# A minibinder on the aromatic face of a Hymenobacter CBM-cenC domain

The binder covers a surface of strands and bordering loops on a CBM-cenC domain-containing protein from Hymenobacter. The strands present aromatic side chains, and a proline-containing loop forms one rim. All structures and binding effects described here come from computation, and none is measured.

Target sequence: MTSLFSWRGRLLAALVGSLGLLAAGCGGKSDGADADGKVLLRNDFDNLAGWLGTAPQPSLTRERAHSGQYSIKVDANTEFSLGYASTLGQMSEERITKIKVDAWVLAPNAEAGGLLVTHVGDAPPATKPMLWDGFDVVQAANQKYGDWAHVSKVIDIPAEANANTNFGIYLWRNKGNATTYIDDLVITVAP

Starting binder: MKAPYYFEQLGFIKNSEQIKAVKKDFEEYIEEEVGEDNLSDSDKVIRKKLNELEEYFKELDSQ

Co-folded model of the target and the binder:
């Protein structure tokens, strides 16, 4: 039985406008569009300034971008990126059992750190999440250094989770001091 | 190492009771498992943010 709770679109599907707009000149080329399912989150990182106030955060950067002007990074001085934080109920009115995480990663070499962490859990205080999934995007880039590589992973959402359960995702420099970038993060419902 | 788990909670703290509880757990983790002389840069950043959040909610509660 699908539990239906009030939907809150405040932490929204991120704007894909810069990606989609520029492709629209040639008849709707949507390279970031996902054929697998409903989009739960899309972030090209160009609009986070309004969400985070007027000042850039250390992980929000113009140094490199796959689309638009901005991406997020981790580097020698920035161990954790900005994170997305919401509840499962805010992301979808229908129960989510499986998601697909898609992103573009730019890493300098195989020794670079870069764990795209998905976490699902109870409200604070809680030092043990229901789900902690560390997606090693540097390894997933499969040795494609110095250029943007598309990576993806399917993640099961814990059965005990409900609409009030917290959901978050962020980039962690889990090792080394190299700079690793993520852009065009997309999360969709997976079958 | 538990710094990621404390970082993750920062985005979900919504009141003074939660910040106090998370801060208590964090400081116990530092005392018992890390040691004050061994704080990583991330531990220092997390502590600073927790202190800022505590002050924010203290101000909010005083209205």
């Amino acid at each position: 039985m699908t539990s239906l709770f009030s939907w809150r679109g405040r932490l929204l599907a991120a704007l894909v406008g810069s990606l989609g707009l520029l492709a629209a000149g040639c008849g709707g080329k949507s390279d970031g569009a996902d054929a697998d399912g409903k989009v739960l989150l899309r972030n090209d990182f160009d609009n986070l300034a309004g969400w985070l106030g007027t000042a850039p955060q250390p992980s929000l950067t113009r140094e490199r971008a796959h689309s638009g002007q901005y991406s997020i990074k981790v580097d020698a001085n920035t161990e954790f990126s900005l994170g997305y934080a919401s509840t499962l109920g805010q992301m979808s009115e229908e129960r989510i059992t499986k998601i697909k995480v898609d992103a573009w990663v730019l890493a300098p070499n195989a020794e670079a750190g870069g764990l795209l962490v998905t976490h699902v859990g109870d409200a604070p205080p809680a030092t043990k999440p229901m789900l902690w999934d560390g997606f090693d995007v540097v390894q997933a880039a499969n040795q494609k250094y110095g250029d943007w590589a598309h990576v993806s992973k399917v993640i099961d959402i814990p059965a005990e989770a409900n609409a009030n359960t917290n959901f978050g995702i962020y980039l962690w420099r889990n090792k080394g001091n190299a700079t690793t970038y993520i852009d065009d993060l997309v999360i969709t419902v997976a079958p | 190492m538990k710094a990621p788990y404390y970082f993750e909670q920062l985005g979900f703290i919504k009141n003074s009771e939660q910040i106090k509880a998370v801060k208590k757990d964090f400081e116990e983790y530092i005392e018992e498992e890390v040691g004050e002389d061994n704080l990583s840069d991330s531990d220092k950043v997390i502590r600073k943010k927790l202190n800022e959040l505590e002050e924010y909610f203290k101000e909010l509660d005083s209205q």

The 63-residue binder lays helix 1 across target H119, W132 and Y170. Helix 2 meets target P124 and P125, while helix 3 reaches target E79 and F80. Each mutant is built on and compared with the reference, the best design up to that point. Positions being changed always belong to the binder, and their contact partners to the target.

## Helix 1 and the strand face

Mutant 1 changes Y to L at position 6, F to Y at 7, E to R at 8 and F to M at 12. Y6 has no steady partner, F7 rests on target F80 and Y170, E8 hydrogen-bonds to W132 and Y170, and F12 lies among A85, S86, H119, P124 and N166. So changed, the binder is predicted to bind far less readily. It finds no reliable placement, and the changes cannot be judged separately.

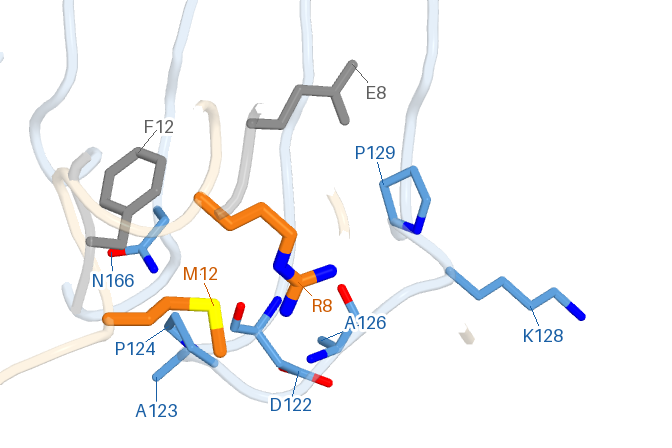
F to M at 12 and E to R at 8, overlaid on the reference pose near target P124, K128 and N166, with old side chains gray, new ones orange and target residues blue. Only one of the repeated predictions is pictured each time, with dashes for its possible hydrogen bonds; the text goes by what most predictions agree on, which may be fewer bonds.

Mutant 2 changes F to Y at position 12, beside target H119, and K to R at 49, which has no steady contact. Given these changes, the binder is predicted to bind better, and it becomes the reference. Y12 hydrogen-bonds to target H119 and the G121 backbone, while R49 only grazes Q57. The pose shifts, giving binder K14 a hydrogen bond to target N166 but costing Q9 and Q18 theirs to the rim. The added hydroxyl plausibly helps by engaging polar groups while the ring keeps packing.

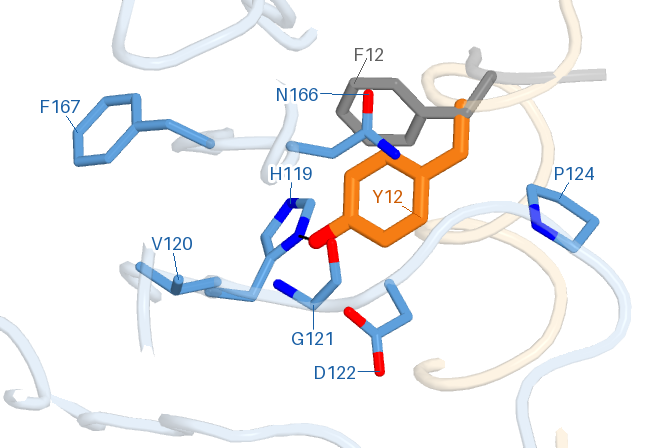
F to Y at 12, with target H119, G121, P124 and N166.

Mutant 3 changes P to S at position 4, G to Q at 11, Y to F at 12 and Q to E at 18. P4 packs against target F80 and W172, G11 grazes A85, Y12 bonds to H119, and Q18 touches P124. These changes are expected to leave a far weaker binder. No dependable pose emerges, perhaps partly because the hydroxyl at 12 is gone.

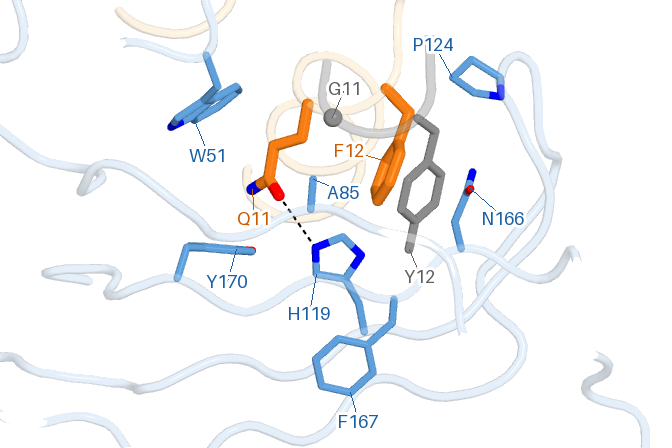
Y to F at 12 and G to Q at 11, with target A85, H119 and Y170.

Mutant 4 changes A to P at position 3, E to F at 8, Y to F at 12 and I to V at 46. A3 touches target F80 and I46 grazes it, while E8 and Y12 hydrogen-bond to the strand face. With these changes present, the predicted hold loosens greatly. The placement is uncertain, though neither phenylalanine could supply its predecessor's side-chain hydrogen bonds.

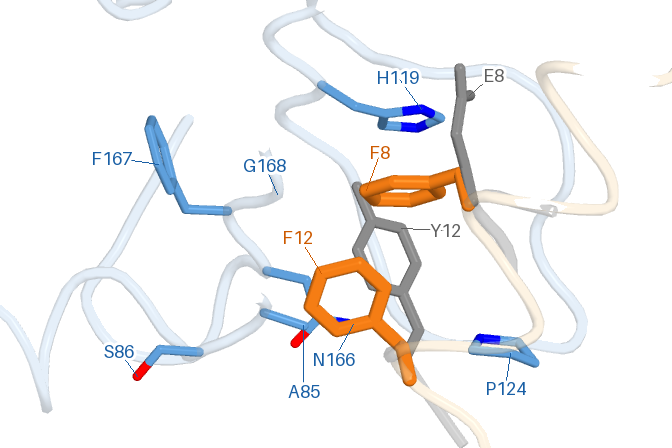
Y to F at 12 and E to F at 8, with target A85, H119 and N166.

Mutant 5 changes F to Y at position 7, E to P at 8, Q to L at 9 and S to T at 42. F7 contacts target F80 and Y170, E8 bonds to W132 and Y170, Q9 grazes the rim, and S42 bonds to E79. This mutant is predicted to bind more tightly and becomes the reference.

In a shifted pose, Y7 adds a hydrogen bond to the target S81 backbone, P8 packs against H119 and Y170, L9 reaches T127, and T42 keeps the E79 bond. The glutamate's hydrogen bonds thus appear dispensable here, possibly because proline offers the aromatic rings a compact nonpolar surface. No single change can be credited.

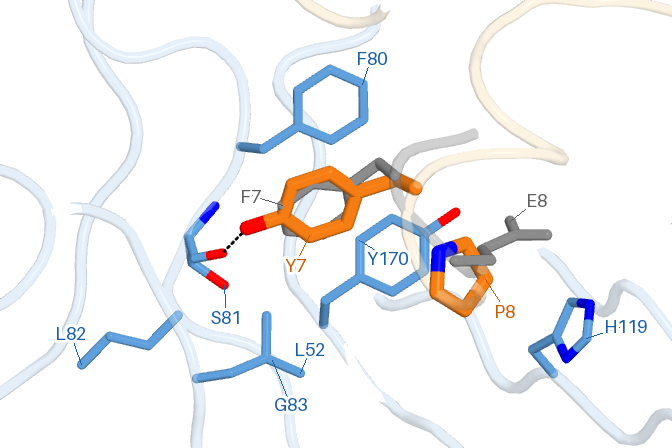
F to Y at 7 and E to P at 8, with target F80, S81, H119 and Y170.

## The start of helix 1 and the helix 3 edge

Mutant 6 changes P to A at position 4 and E to I at 52. P4 packs against target W172 and bonds through its backbone to Y170, while E52 grazes T54. The altered binder is predicted to bind less readily. The pose moves, but A4 keeps both contacts and adds target F80, and I52 has no steady partner. These contacts do not explain the decline.

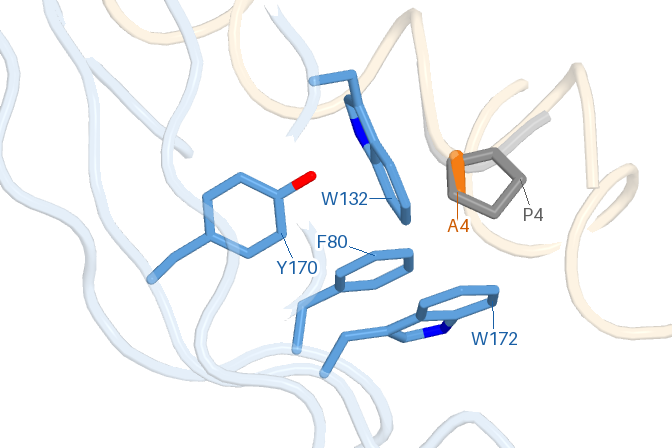
P to A at 4, with target F80, Y170 and W172.

Mutant 7 changes L to Y at position 10, which lacks a steady partner, and T to F at 42, which bonds to target E79 and touches F80. Given this pair, the binder is expected to bind far worse. No reliable pose is found. Phenylalanine cannot replace the threonine hydroxyl, which may matter beside an acidic side chain.

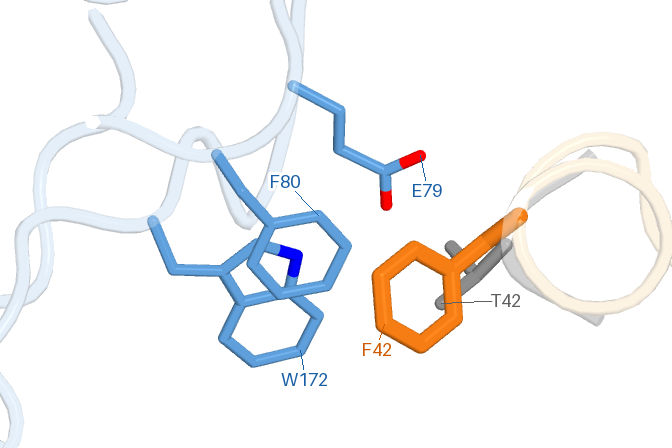
T to F at 42, overlaid on the reference pose with target E79, F80 and W172.

Mutant 8 changes P to S at position 4, P to F at 8, Y to F at 12 and R to K at 49. P4 touches target W172, P8 lies on H119 and Y170, Y12 now bonds to H119 and the G168 backbone, and R49 contacts T54. Swapping these in is predicted to leave a far weaker binder. Its placement is unresolved; crowding at 8 and the missing hydroxyl at 12 are both possible causes.

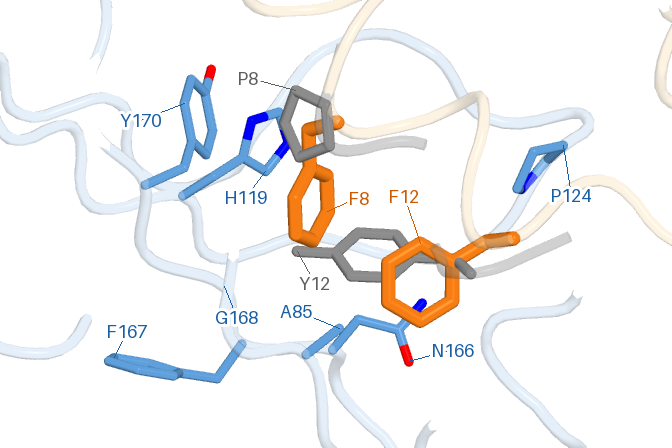
Y to F at 12 and P to F at 8, with target H119, G168 and Y170.

Mutant 9 changes M to F at position 1, which touches target K128, and P to A at 8, which touches H119 and Y170. With both present, the computed hold loosens sharply. F1 has no steady partner, and A8 retains only target H119. Binder Y6 and I13 also leave the rim, although Y12 gains a bond to the target H119 backbone. Alanine may be too small to span both rings, but its effect is not isolated.

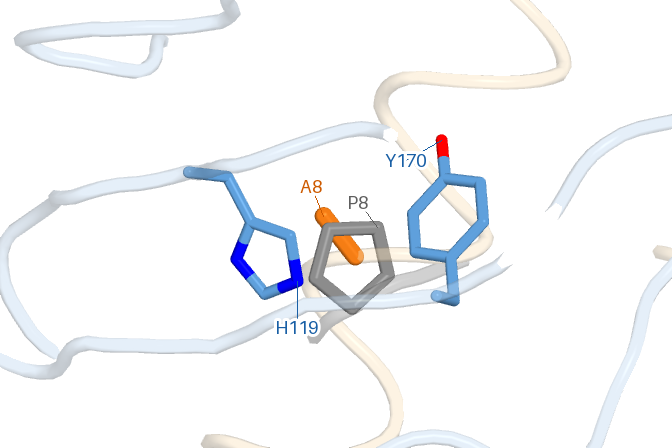
P to A at 8, with target H119 and Y170.

Mutant 10 changes Y to R at position 5, which packs against target P129 and W132, and E to I at 52, which grazes T54. This mutant is predicted to bind far less tightly than the reference. It has no dependable pose. The change at 52 also occurs in mutant 6, with a smaller decline, so losing the tyrosine ring probably contributes.

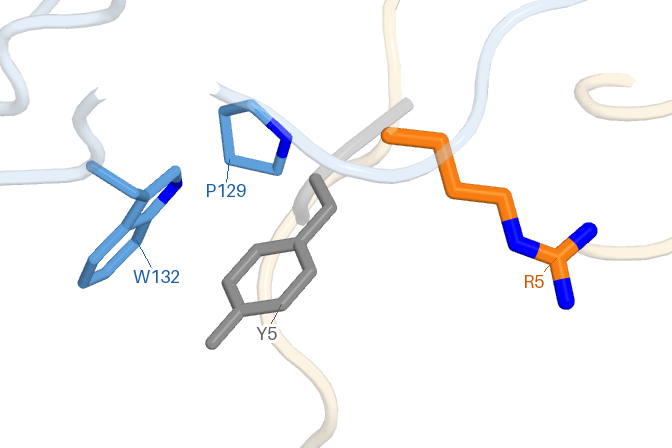
Y to R at 5, with target P129 and W132.

## Helix 1 and the proline-containing rim

Mutant 11 changes P to G at position 4, P to S at 8, Q to R at 18 and R to L at 49. The prolines contact target W172, H119 and Y170, Q18 bonds to the P124 backbone, and R49 touches T54. Carrying these changes, the binder is expected to bind far less readily. No clear pose emerges; glycine and serine may offer the aromatic residues too little nonpolar surface.

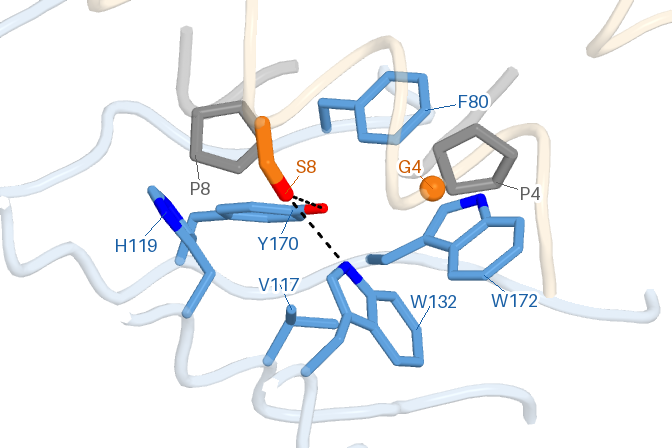
P to S at 8 and P to G at 4, with target H119, Y170 and W172.

Mutant 12 changes G to R at position 11, I to S at 13, V to A at 45 and R to V at 49. G11 grazes target L52 and A85, while I13, V45 and R49 pack against P124, F80 and T54, respectively. Given this set, the binder is predicted to bind far worse. In a shifted pose, R11 packs against target A85, but S13 only brushes P124, and A45 and V49 lose their partners. Shortening several packing side chains probably outweighs the gain.

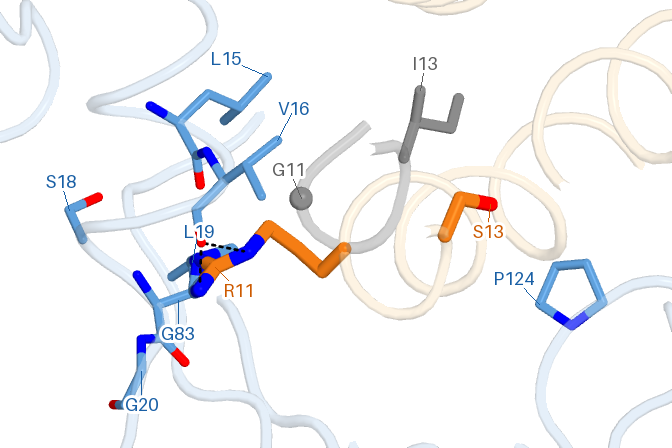
G to R at 11 and I to S at 13, with target G83, P124 and residues around S18.

Mutant 13 changes G to F at position 11, near target L52 and A85, and I to W at 13, against P124. The swap is predicted to leave a far weaker binder. Its placement is uncertain, and either rigid ring could be difficult to accommodate.

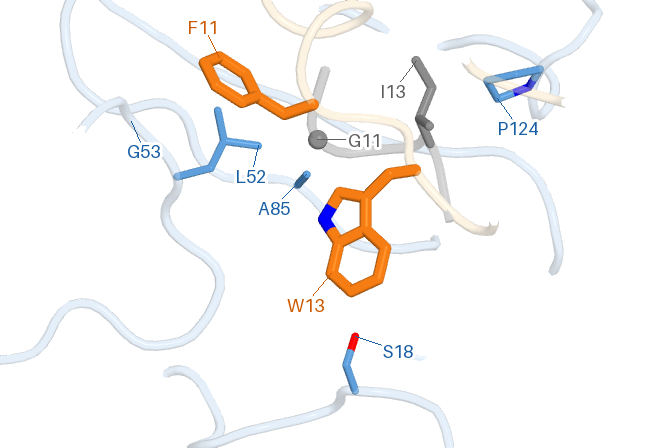
G to F at 11 and I to W at 13, overlaid on the reference pose with target L52, A85 and P124.

Mutant 14 changes P to H at position 8, on target H119 and Y170, and Q to F at 18, which bonds to the P124 backbone. With these present, the modelled hold loosens greatly. No reliable pose remains. Histidine may fit the proline's site poorly, and phenylalanine cannot make the glutamine's hydrogen bond.

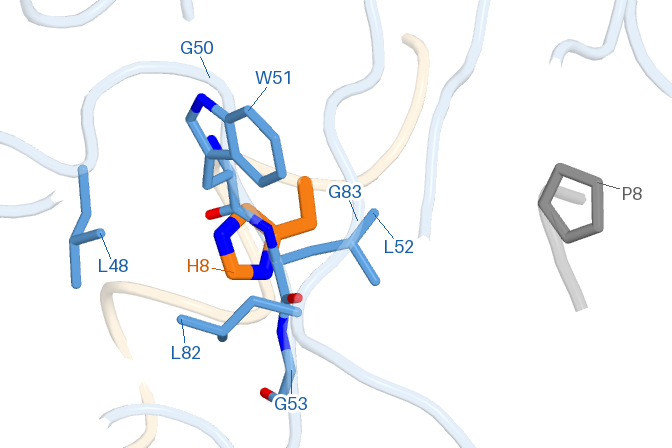
P to H at 8, overlaid on the reference pose with target W51, L52 and G83.

Mutant 15 changes Y to P at position 5, against target P129 and W132, and R to E at 49, against T54. This mutant is predicted to bind far less tightly. The pose is again unresolved. As in mutant 10, loss of the aromatic ring at 5 is a plausible cause, though the charge reversal could also matter.

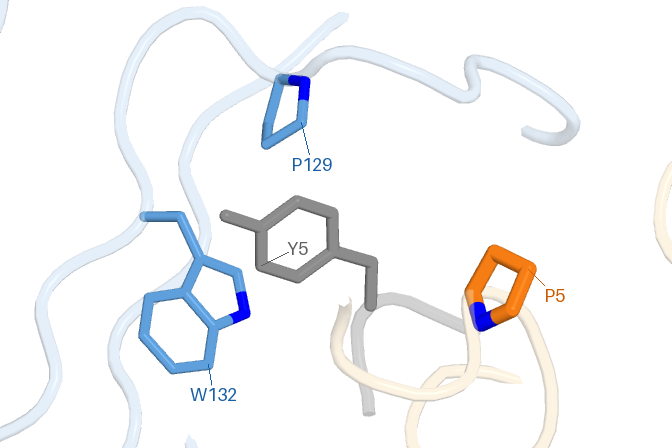
Y to P at 5, with target P129 and W132.

## The aromatic patch and its acidic edge

Mutant 16 changes P to F at position 4, which touches target W172 and bonds through its backbone to Y170, and G to M at 11, which grazes L52 and A85. So changed, the binder is predicted to bind more readily, and it becomes the reference.

F4 gives up the backbone bond but packs against both target W132 and W172. M11 lies across target G83, A85, G168 and Y170. The phenyl ring suits the tryptophans, and flexible, nonpolar methionine plausibly fills the room above the small target residues better than the glutamine, arginine or phenylalanine tried earlier. Their separate contributions are unknown.

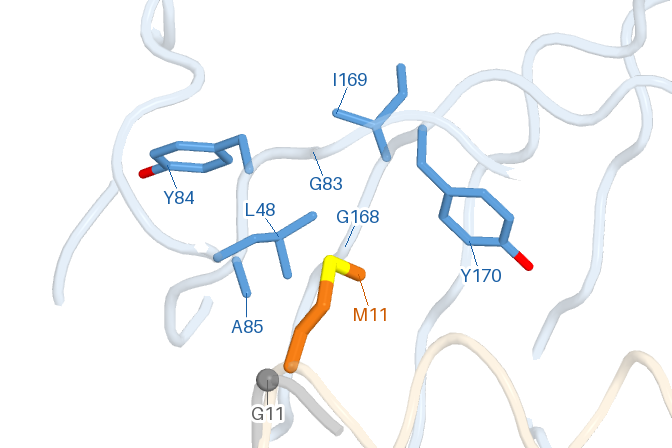
G to M at 11, with target G83, A85, G168 and Y170.

Mutant 17 changes I to F at position 13, against target P124, and T to L at 42, which bonds to E79 and touches F80. Given these changes, the binder is expected to bind worse. F13 keeps its partner, but L42 retains only target F80. The pose shifts, with binder V22 gaining rim contacts while Y7 loses its bond to target S81 and V45 and I46 leave F80. Together with mutant 7, this suggests that a small hydroxyl-bearing residue at 42 helps seat helix 3.

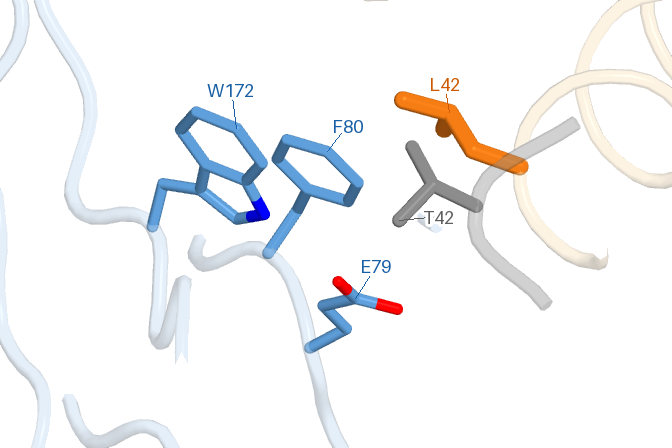
T to L at 42, with target E79, F80 and W172.

## The interface as a whole

Mutant 16 is the best design overall, with a confidently modelled interface and far better predicted binding than the starting binder. It combines the changes of mutants 2, 5 and 16.

Final binder: MKAFYYYPLLMYIKNSEQIKAVKKDFEEYIEEEVGEDNLSDTDKVIRKRLNELEEYFKELDSQ

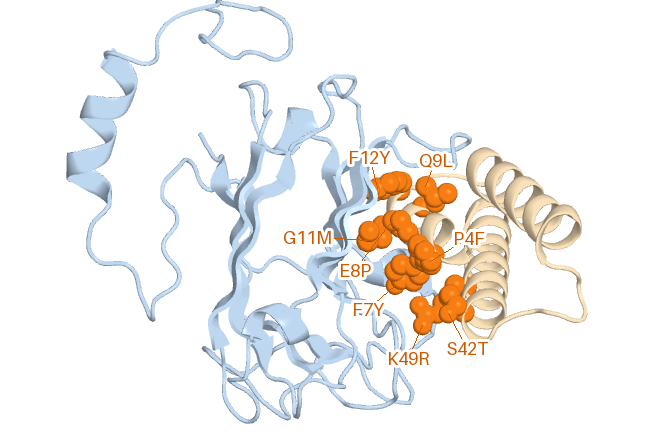
The final complex, with the target pale blue, the binder pale orange and side chains that differ from the start as orange spheres.

The predictions favor a largely aromatic and nonpolar helix 1. Binder F4 and Y5 cover target W132, W172 and P129, compact P8 meets H119 and Y170, and flexible M11 lies over G83, A85 and G168. Tyrosines at 7 and 12 combine packing with hydrogen bonds, the first to the target S81 backbone and the second to H119 and the G168 backbone.

At the edges, the favored design places binder L9, I13 and Q18 against the rim, T42 beside target E79, and V45 and I46 on target F80. The predictions argue against removing the ring at 5 or the hydroxyls at 12 and 42, replacing the proline at 8, or putting large rings at 11 and 13. Because every mutant combines changes, these preferences remain inferences.